Interviewer: The target is a HicA-family addiction module toxin from the Parcubacteria group: MPRFGRKVFSGEETVKILVKHFGFETVKTKGSHVKCRKEVDGRRITTIVPQHKELAPGTFLSALDLAEVTKEKFLIVANKKRK

The starting antibody Fv, numbered sequentially along each chain, is: VH: DVQLQESGPSLVKPSQTLSLTCSVTGDSISSGIWSWIRKFPGNRLEYMGYVESDDDTEYNPSLKSRISITRDTSKNQYYLDLNSVTTEDTATYYCANMAKFYWGQGTLVTVSA VL: DIVLTQSPATLSVTPGNSVSLSCRASQSVSGLLHWYQQKSHESPRLLIKYGDELASGIPSRFRGRGRGTRFRLSINSVETEDFGMYFCQQRLSGLSTFGGGTKLEIK

This is the structural model for those sequences.
Amino acid sequence: MPRFGRKVFSGEETVKILVKHFGFETVKTKGSHVKCRKEVDGRRITTIVPQHKELAPGTFLSALDLAEVTKEKFLIVANKKRK
Amino acid sequence: DVQLQESGPSLVKPSQTLSLTCSVTGDSISSGIWSWIRKFPGNRLEYMGYVESDDDTEYNPSLKSRISITRDTSKNQYYLDLNSVTTEDTATYYCANMAKFYWGQGTLVTVSA
Amino acid sequence: DIVLTQSPATLSVTPGNSVSLSCRASQSVSGLLHWYQQKSHESPRLLIKYGDELASGIPSRFRGRGRGTRFRLSINSVETEDFGMYFCQQRLSGLSTFGGGTKLEIK
Repeated sequence: MPRFGRKVFSGEETVKILVKHFGFETVKTKGSHVKCRKEVDGRRITTIVPQHKELAPGTFLSALDLAEVTKEKFLIVANKKRK
Repeated sequence: DVQLQESGPSLVKPSQTLSLTCSVTGDSISSGIWSWIRKFPGNRLEYMGYVESDDDTEYNPSLKSRISITRDTSKNQYYLDLNSVTTEDTATYYCANMAKFYWGQGTLVTVSA
Repeated sequence: DIVLTQSPATLSVTPGNSVSLSCRASQSVSGLLHWYQQKSHESPRLLIKYGDELASGIPSRFRGRGRGTRFRLSINSVETEDFGMYFCQQRLSGLSTFGGGTKLEIK
């Protein structure tokens, strides 16, 4: 996992940020994976976030890609919580 | 200015179907997740289930196949049908949107012979 | 199912004193835990969102904290209007669950 100034996010943090700040809702959850969904212009957007203590970079980026949330926008929101 | 308003009978006989309507104003039910929640005597809250776009639903397993939640987007209403009721189904029923924290005022339904 | 266990079931307090209410989840809820107050004959009133965010219009004497499975609601200097039921709710699963409640009553 690269460490060049990047924070590693947990599944819990990722889900909380998606729900609280990106308009997602949790729907049917299977096992340790949380499914999040929202609707934009009549189109459903669904992502799945494993509830690991540390998300592997590919898993994290895949969850954001499925959510149609850029890493840049996600990080801006995540860092505002520390101010 | 979003309002959720429950309507339906206040008294239902055992073995009948309890049918309630939630009328929504100020927001469209065509998207989002729209829920039914009930509060029993003794102040226990139970999340009953929801309906979302494409009429997808998820129901509390404790209600098994007795529950149906449907919607009519042209009327901006969604519905609860609870079959084969018993006195244990006596509760105040709320419609709600949990993502936006909207609650209806609640309607008491008594199940009694 | 995610079980929320609230304690104590009843809490007696003299106005002016501070209290703390507990909500424990059977598994992590990813911080998607909310607190409500419910008085007789009213709909639930949202107090705290996402574990620690004060809802609009709620007095600052209310404070939420916690993460993972352990959450607390604190009320500094309880006022007579604060008596009633308090519930926690998790929204991590599509089917939300509620705690059994804590009744806050006058001592």

Designer: Every structure and outcome here is computed, not measured.

Interviewer: Heavy-chain E58, in CDR-H2, rests against target K28. How does E58D alter recognition?

Designer: Predicted recognition is about the same, so the starting design remains the running best. D58 forms a salt bridge with target K28, while light-chain S30 loses target V15, perhaps offsetting the gain.

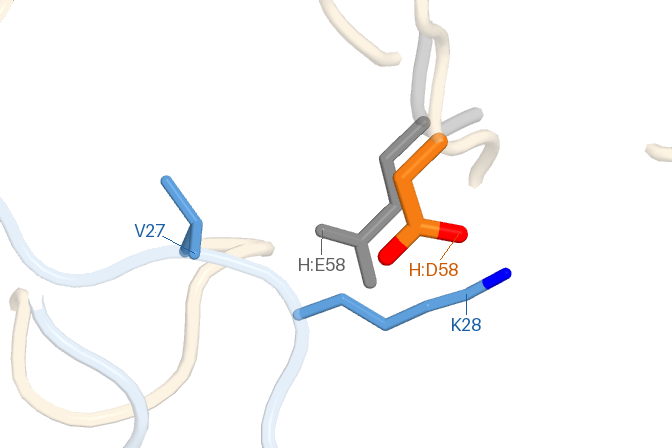
Heavy-chain E58D beside target V27 and K28, with the old side chain gray, the new orange and the target blue. The close-ups each come from a single predicted structure, whose polar contacts are dashed; the text goes by what most predictions agree on, which may be fewer bonds.

Interviewer: Light-chain Y50, in CDR-L2, touches target K20 and hydrogen-bonds through its backbone to K16. Is Y50D a stronger binder?

Designer: No, it is predicted to be far weaker, with no reliable placement on the target. Aspartate may be too small to replace the ring against lysine, despite its complementary charge.

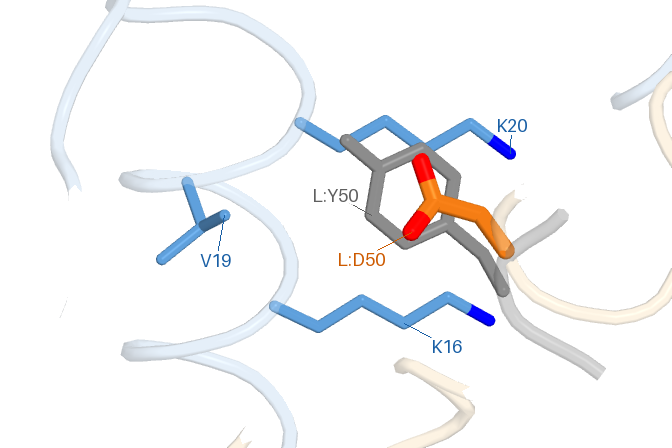
Light-chain Y50D with target K16, V19 and K20.

Interviewer: Heavy-chain S53 hydrogen-bonds to target E39 and R44. Light-chain S30 contacts target E12, V15 and Q51, and light-chain S93 grazes target T26, V27 and T29. Does heavy-chain S53D + light-chain S30A + light-chain S93P tighten or loosen binding?

Designer: It loosens predicted binding greatly. The complex is too uncertain for contacts to explain why, and no single replacement can be blamed.

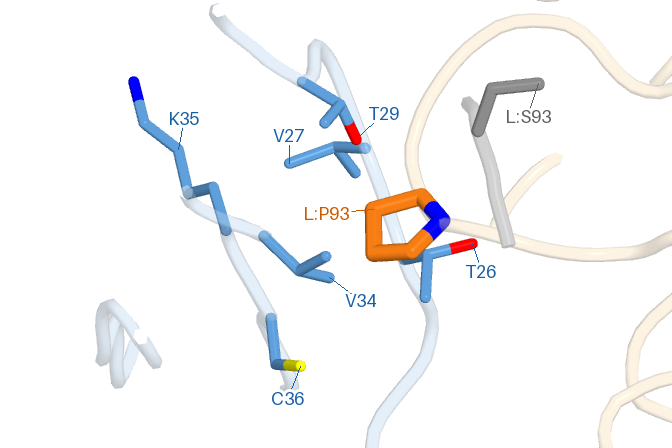
Light-chain S93P, laid onto the earlier pose, near target T26, V27 and T29.

Interviewer: Heavy-chain D54, in CDR-H2, forms a salt bridge with target R44. Does D54Q gain or lose affinity?

Designer: It gains predicted affinity and becomes the running best. Q54 lies against target R44, and heavy-chain E58 gains a hydrogen bond to the target K28 backbone. With other acids already around that arginine, this charge may be dispensable.

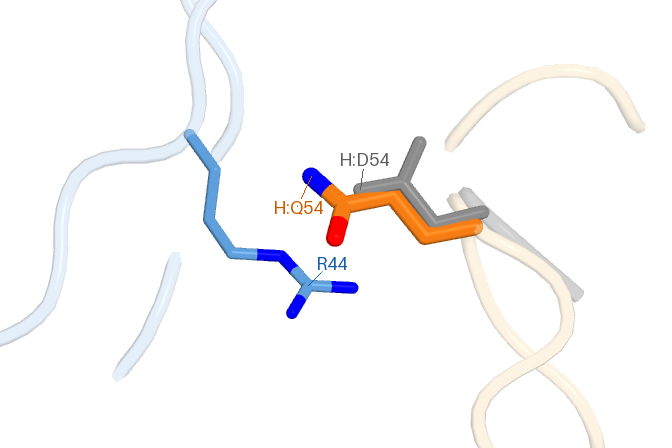
Heavy-chain D54Q with target R44.

Interviewer: Heavy-chain I33 touches target E25, and light-chain S30 contacts target E12 and Q51. Light-chain R91 pairs with target E25 and bonds through its backbone to T26. Would heavy-chain I33K + light-chain S30G + light-chain R91S make the complex more or less stable?

Designer: More stable, as modelled, and all three carry forward. K33 hydrogen-bonds to target E25 and the T26 backbone, S91 keeps the backbone bond, and G30 only brushes target E12. Lysine may replace the positive charge removed near that acidic E25, though its contribution isn't isolated.

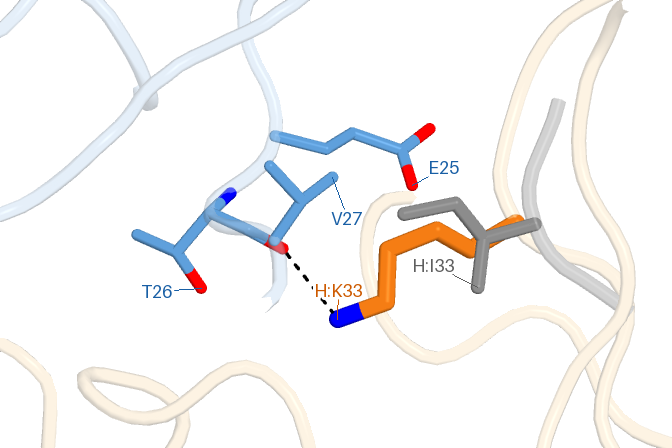
Heavy-chain I33K with target E25, T26 and V27.

Interviewer: Light-chain G30 and G94 skim target E12 and T26 to K28, respectively, while light-chain E53 forms a salt bridge with target K20. Does light-chain G30E + E53D + G94R enhance binding?

Designer: No, predicted binding drops sharply, leaving no dependable arrangement. Placing glutamate near target E12 and arginine near target K28 could cause repulsion.

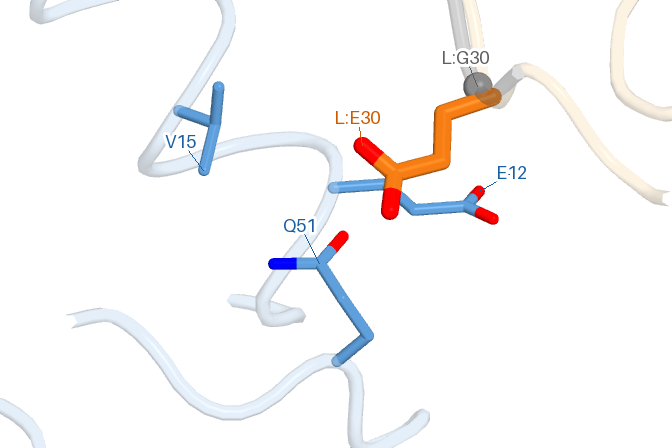
Light-chain G30E, laid onto the earlier pose, near target E12, V15 and Q51.

Interviewer: Heavy-chain D56 pairs with target R44. In CDR-L3, S91 bonds to target T26 and G94 lies loosely by target V27. How does heavy-chain D56Y + light-chain S91N + light-chain G94A alter recognition?

Designer: Predicted recognition worsens greatly. N91 keeps the bond and A94 meets target V27, but Y56 hardly reaches target R37 or R44, and light-chain L92 leaves target V34. The lost salt bridge is a plausible contributor.

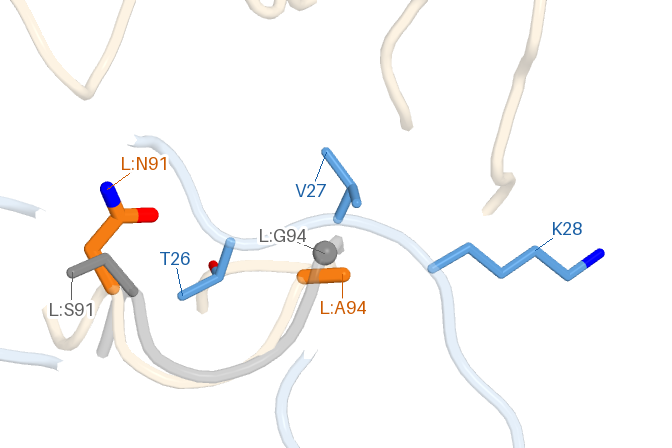
Light-chain G94A + S91N with target T26, V27 and K28.

Interviewer: Heavy-chain G32, in CDR-H1, scarcely reaches target E25. Is G32S a stronger binder than the running best?

Designer: Yes, it is predicted stronger and is kept. Serine hydrogen-bonds to target E25, probably helping by giving the carboxylate a small polar partner.

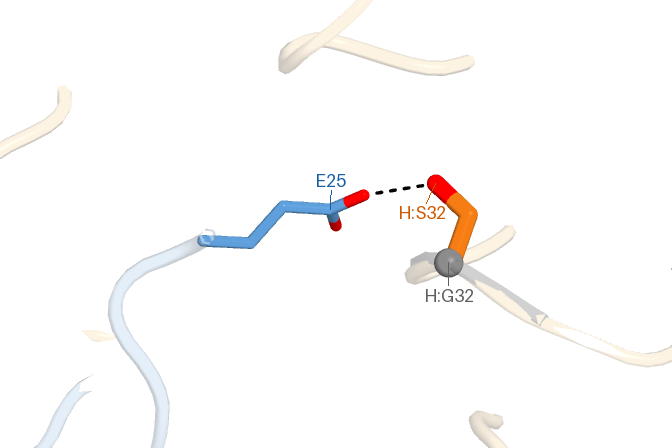
Heavy-chain G32S with target E25.

Interviewer: Light-chain S91 bonds through its backbone to target T26. With S91T, is binding tightened or loosened?

Designer: Seemingly neither in the prediction, so serine stays. Light-chain L32 and Y50 regain contacts with target V19 and K16. The bond to target T26 persists, presumably because it needs no particular side chain.

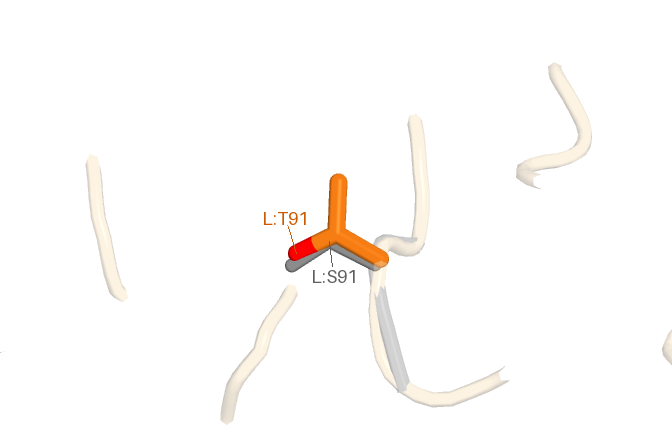
Light-chain S91T, with no target residue close enough to draw.

Interviewer: Heavy-chain E58 touches target K28 and hydrogen-bonds to its backbone. Does E58P gain or lose affinity?

Designer: It loses a great deal of predicted affinity. Proline still touches target K28, but that hydrogen bond disappears, as do backbone bonds from heavy-chain S53 to target R44 and from light-chain L92 and S93 to target T26. Its rigid ring may distort the wider fit.

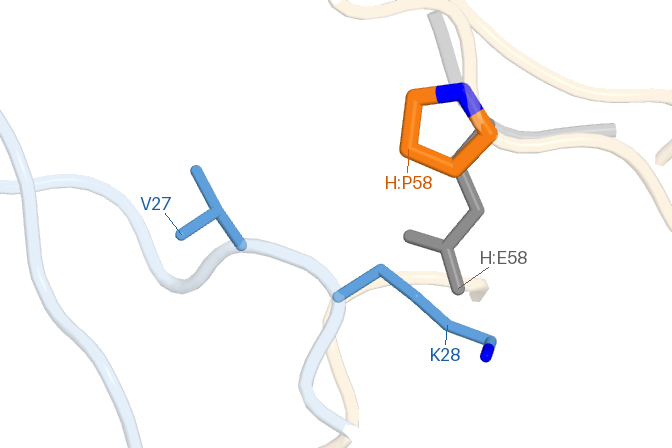
Heavy-chain E58P with target V27 and K28.

Interviewer: Heavy-chain K33 contacts target E25 to V27, while light-chain S28 and S93 hydrogen-bond to target E12 and T26, respectively. Would heavy-chain K33H + light-chain S28N + light-chain S93H make the complex more or less stable?

Designer: Less stable, as computed. H33 concentrates on target E25, N28 merely touches target E12, and H93 meets target T29. Losing hydrogen bonds to target T26 and E12 may outweigh the new contacts.

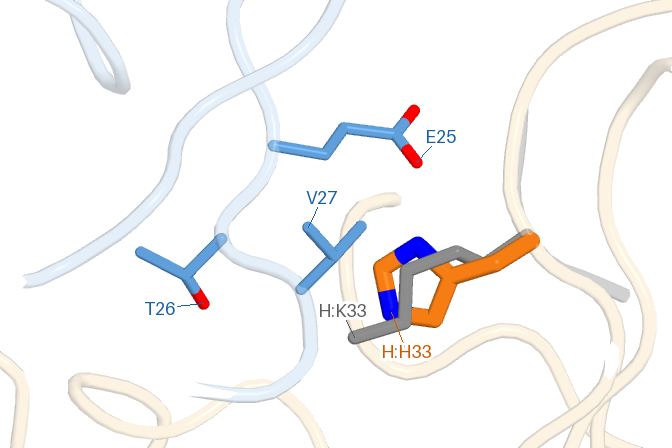
Heavy-chain K33H with target E25, T26 and V27.

Interviewer: Light-chain L32 touches target K16, E53 pairs with target K20, and L92 contacts target T26 and V34. Does light-chain L32F + E53Q + L92E enhance binding?

Designer: No, expected binding is much reduced, and the mutant's position is uncertain. Removing a salt bridge and putting charge against a valine are possible causes.

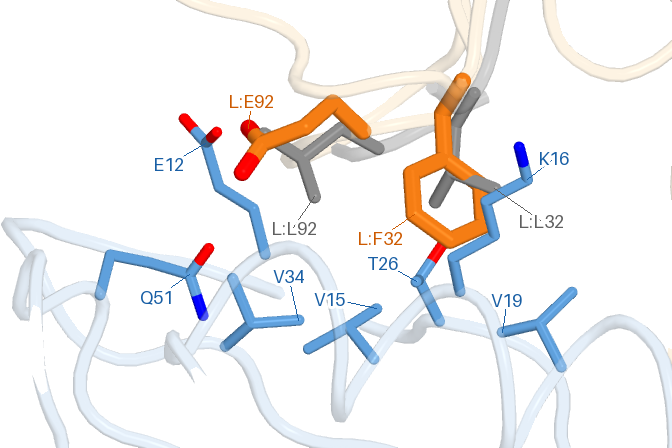
Light-chain L92E + L32F, laid onto the earlier pose, near target K16, V19, T26 and V34.

Interviewer: Heavy-chain S53 hydrogen-bonds to target E39 and R44, and light-chain L32 and L92 make the contacts just described. How does heavy-chain S53D + light-chain L32I + light-chain L92T alter recognition?

Designer: Modelled recognition is far poorer. D53 pairs with target R44 but loses E39, possibly through repulsion. I32 adds target V19, while T92 has little contact with target T26 or V34 and may be too short.

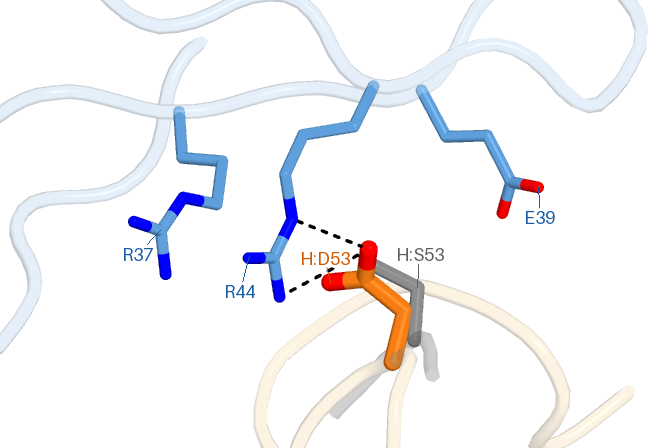
Heavy-chain S53D with target R37, E39 and R44.

Interviewer: Light-chain E53, in CDR-L2, makes the salt bridge to target K20. Is E53R a stronger binder?

Designer: No, it is predicted weaker. Arginine still lies against target K20, but attraction probably gives way to repulsion between positive charges.

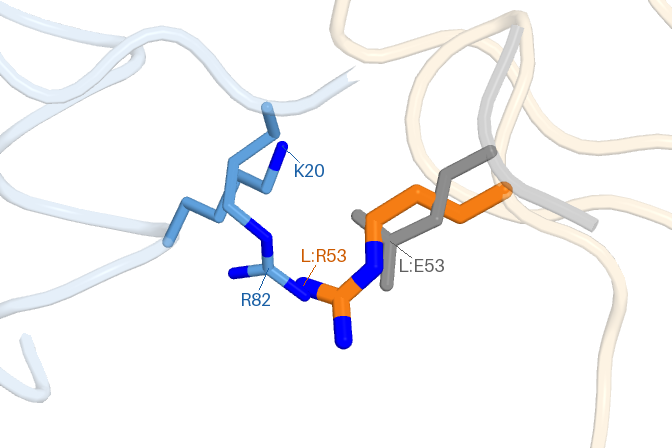
Light-chain E53R with target K20 and R82.

Interviewer: Heavy-chain E58 bonds to target K28. In CDR-L3, L92 contacts target T26 and V34, and G94 skims target T26 to T29. Does heavy-chain E58D + light-chain L92Y + light-chain G94A tighten or loosen binding?

Designer: It tightens predicted binding and becomes the running best. Y92 keeps leucine's contacts and hydrogen-bonds to target Q51, A94 rests on target V27, and D58 touches target K28 without the bond. Tyrosine's ring and hydroxyl may suit this partly polar patch, but no mutant tests it alone.

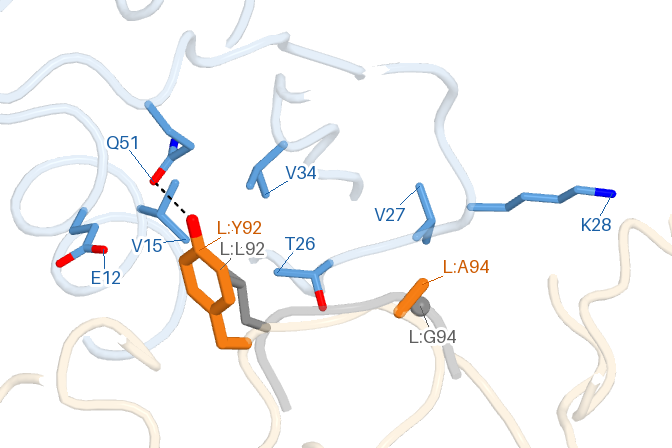
Light-chain L92Y + G94A with target T26, V27, V34 and Q51.

Interviewer: Light-chain D52, in CDR-L2, has no consistent target contact. Does D52T gain or lose affinity?

Designer: Neither, as predicted, so aspartate stays. Light-chain Y92 picks up target V15, but threonine itself finds no lasting partner, which probably explains the indifference.

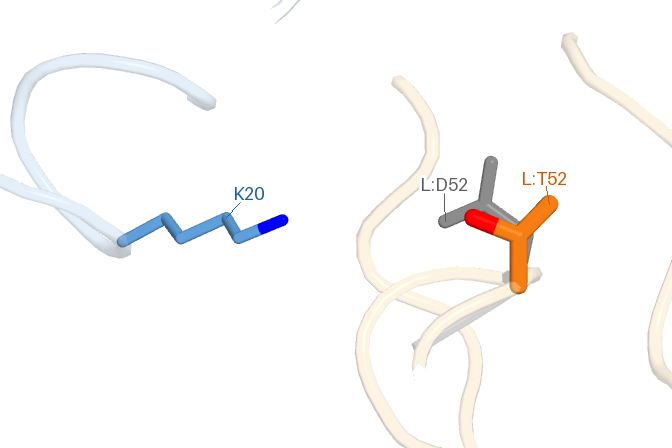
Light-chain D52T with target K20.

Interviewer: Which design is best overall?

Designer: It carries heavy-chain G32S + I33K + D54Q + E58D and light-chain S30G + R91S + L92Y + G94A. Its interface is confidently modelled, and it is predicted to bind far better than the start: VH: DVQLQESGPSLVKPSQTLSLTCSVTGDSISSSKWSWIRKFPGNRLEYMGYVESQDDTDYNPSLKSRISITRDTSKNQYYLDLNSVTTEDTATYYCANMAKFYWGQGTLVTVSA VL: DIVLTQSPATLSVTPGNSVSLSCRASQSVGGLLHWYQQKSHESPRLLIKYGDELASGIPSRFRGRGRGTRFRLSINSVETEDFGMYFCQQSYSALSTFGGGTKLEIK

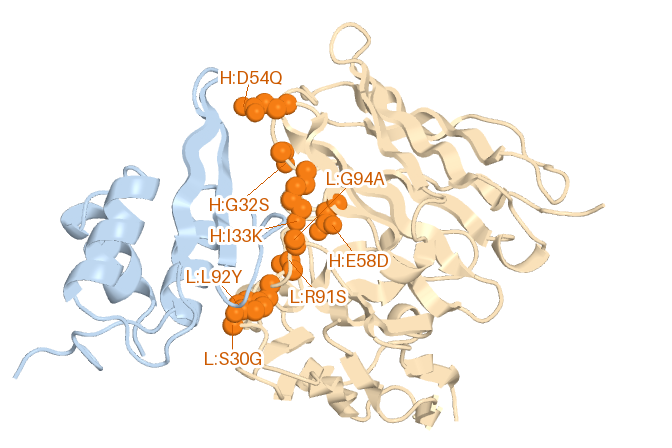
The final complex, with the target pale blue, the binder pale orange and changed side chains as orange spheres.

Interviewer: What does this target want from a binder?

Designer: The predictions favor hydrogen bonds along target E25 to K28, from heavy-chain S32, K33 and Y50 and the backbone of light-chain residues 91 to 93. They favor acids at heavy-chain 52 and 56 facing target R37 and R44, with neutral polar residues at heavy-chain 53 and 54. Target K20 suits an aromatic ring at light-chain 50 and an acid at light-chain 53. Light-chain Y92 and A94 suit target V34 and V27, though that evidence comes from combined replacements.

The predictions argue against proline at heavy-chain 58, aspartate at light-chain 50 and positive charge at light-chain 53. Less certainly, they discourage aspartate at heavy-chain 53, losing the acid at heavy-chain 56, and short or acidic side chains at light-chain 92.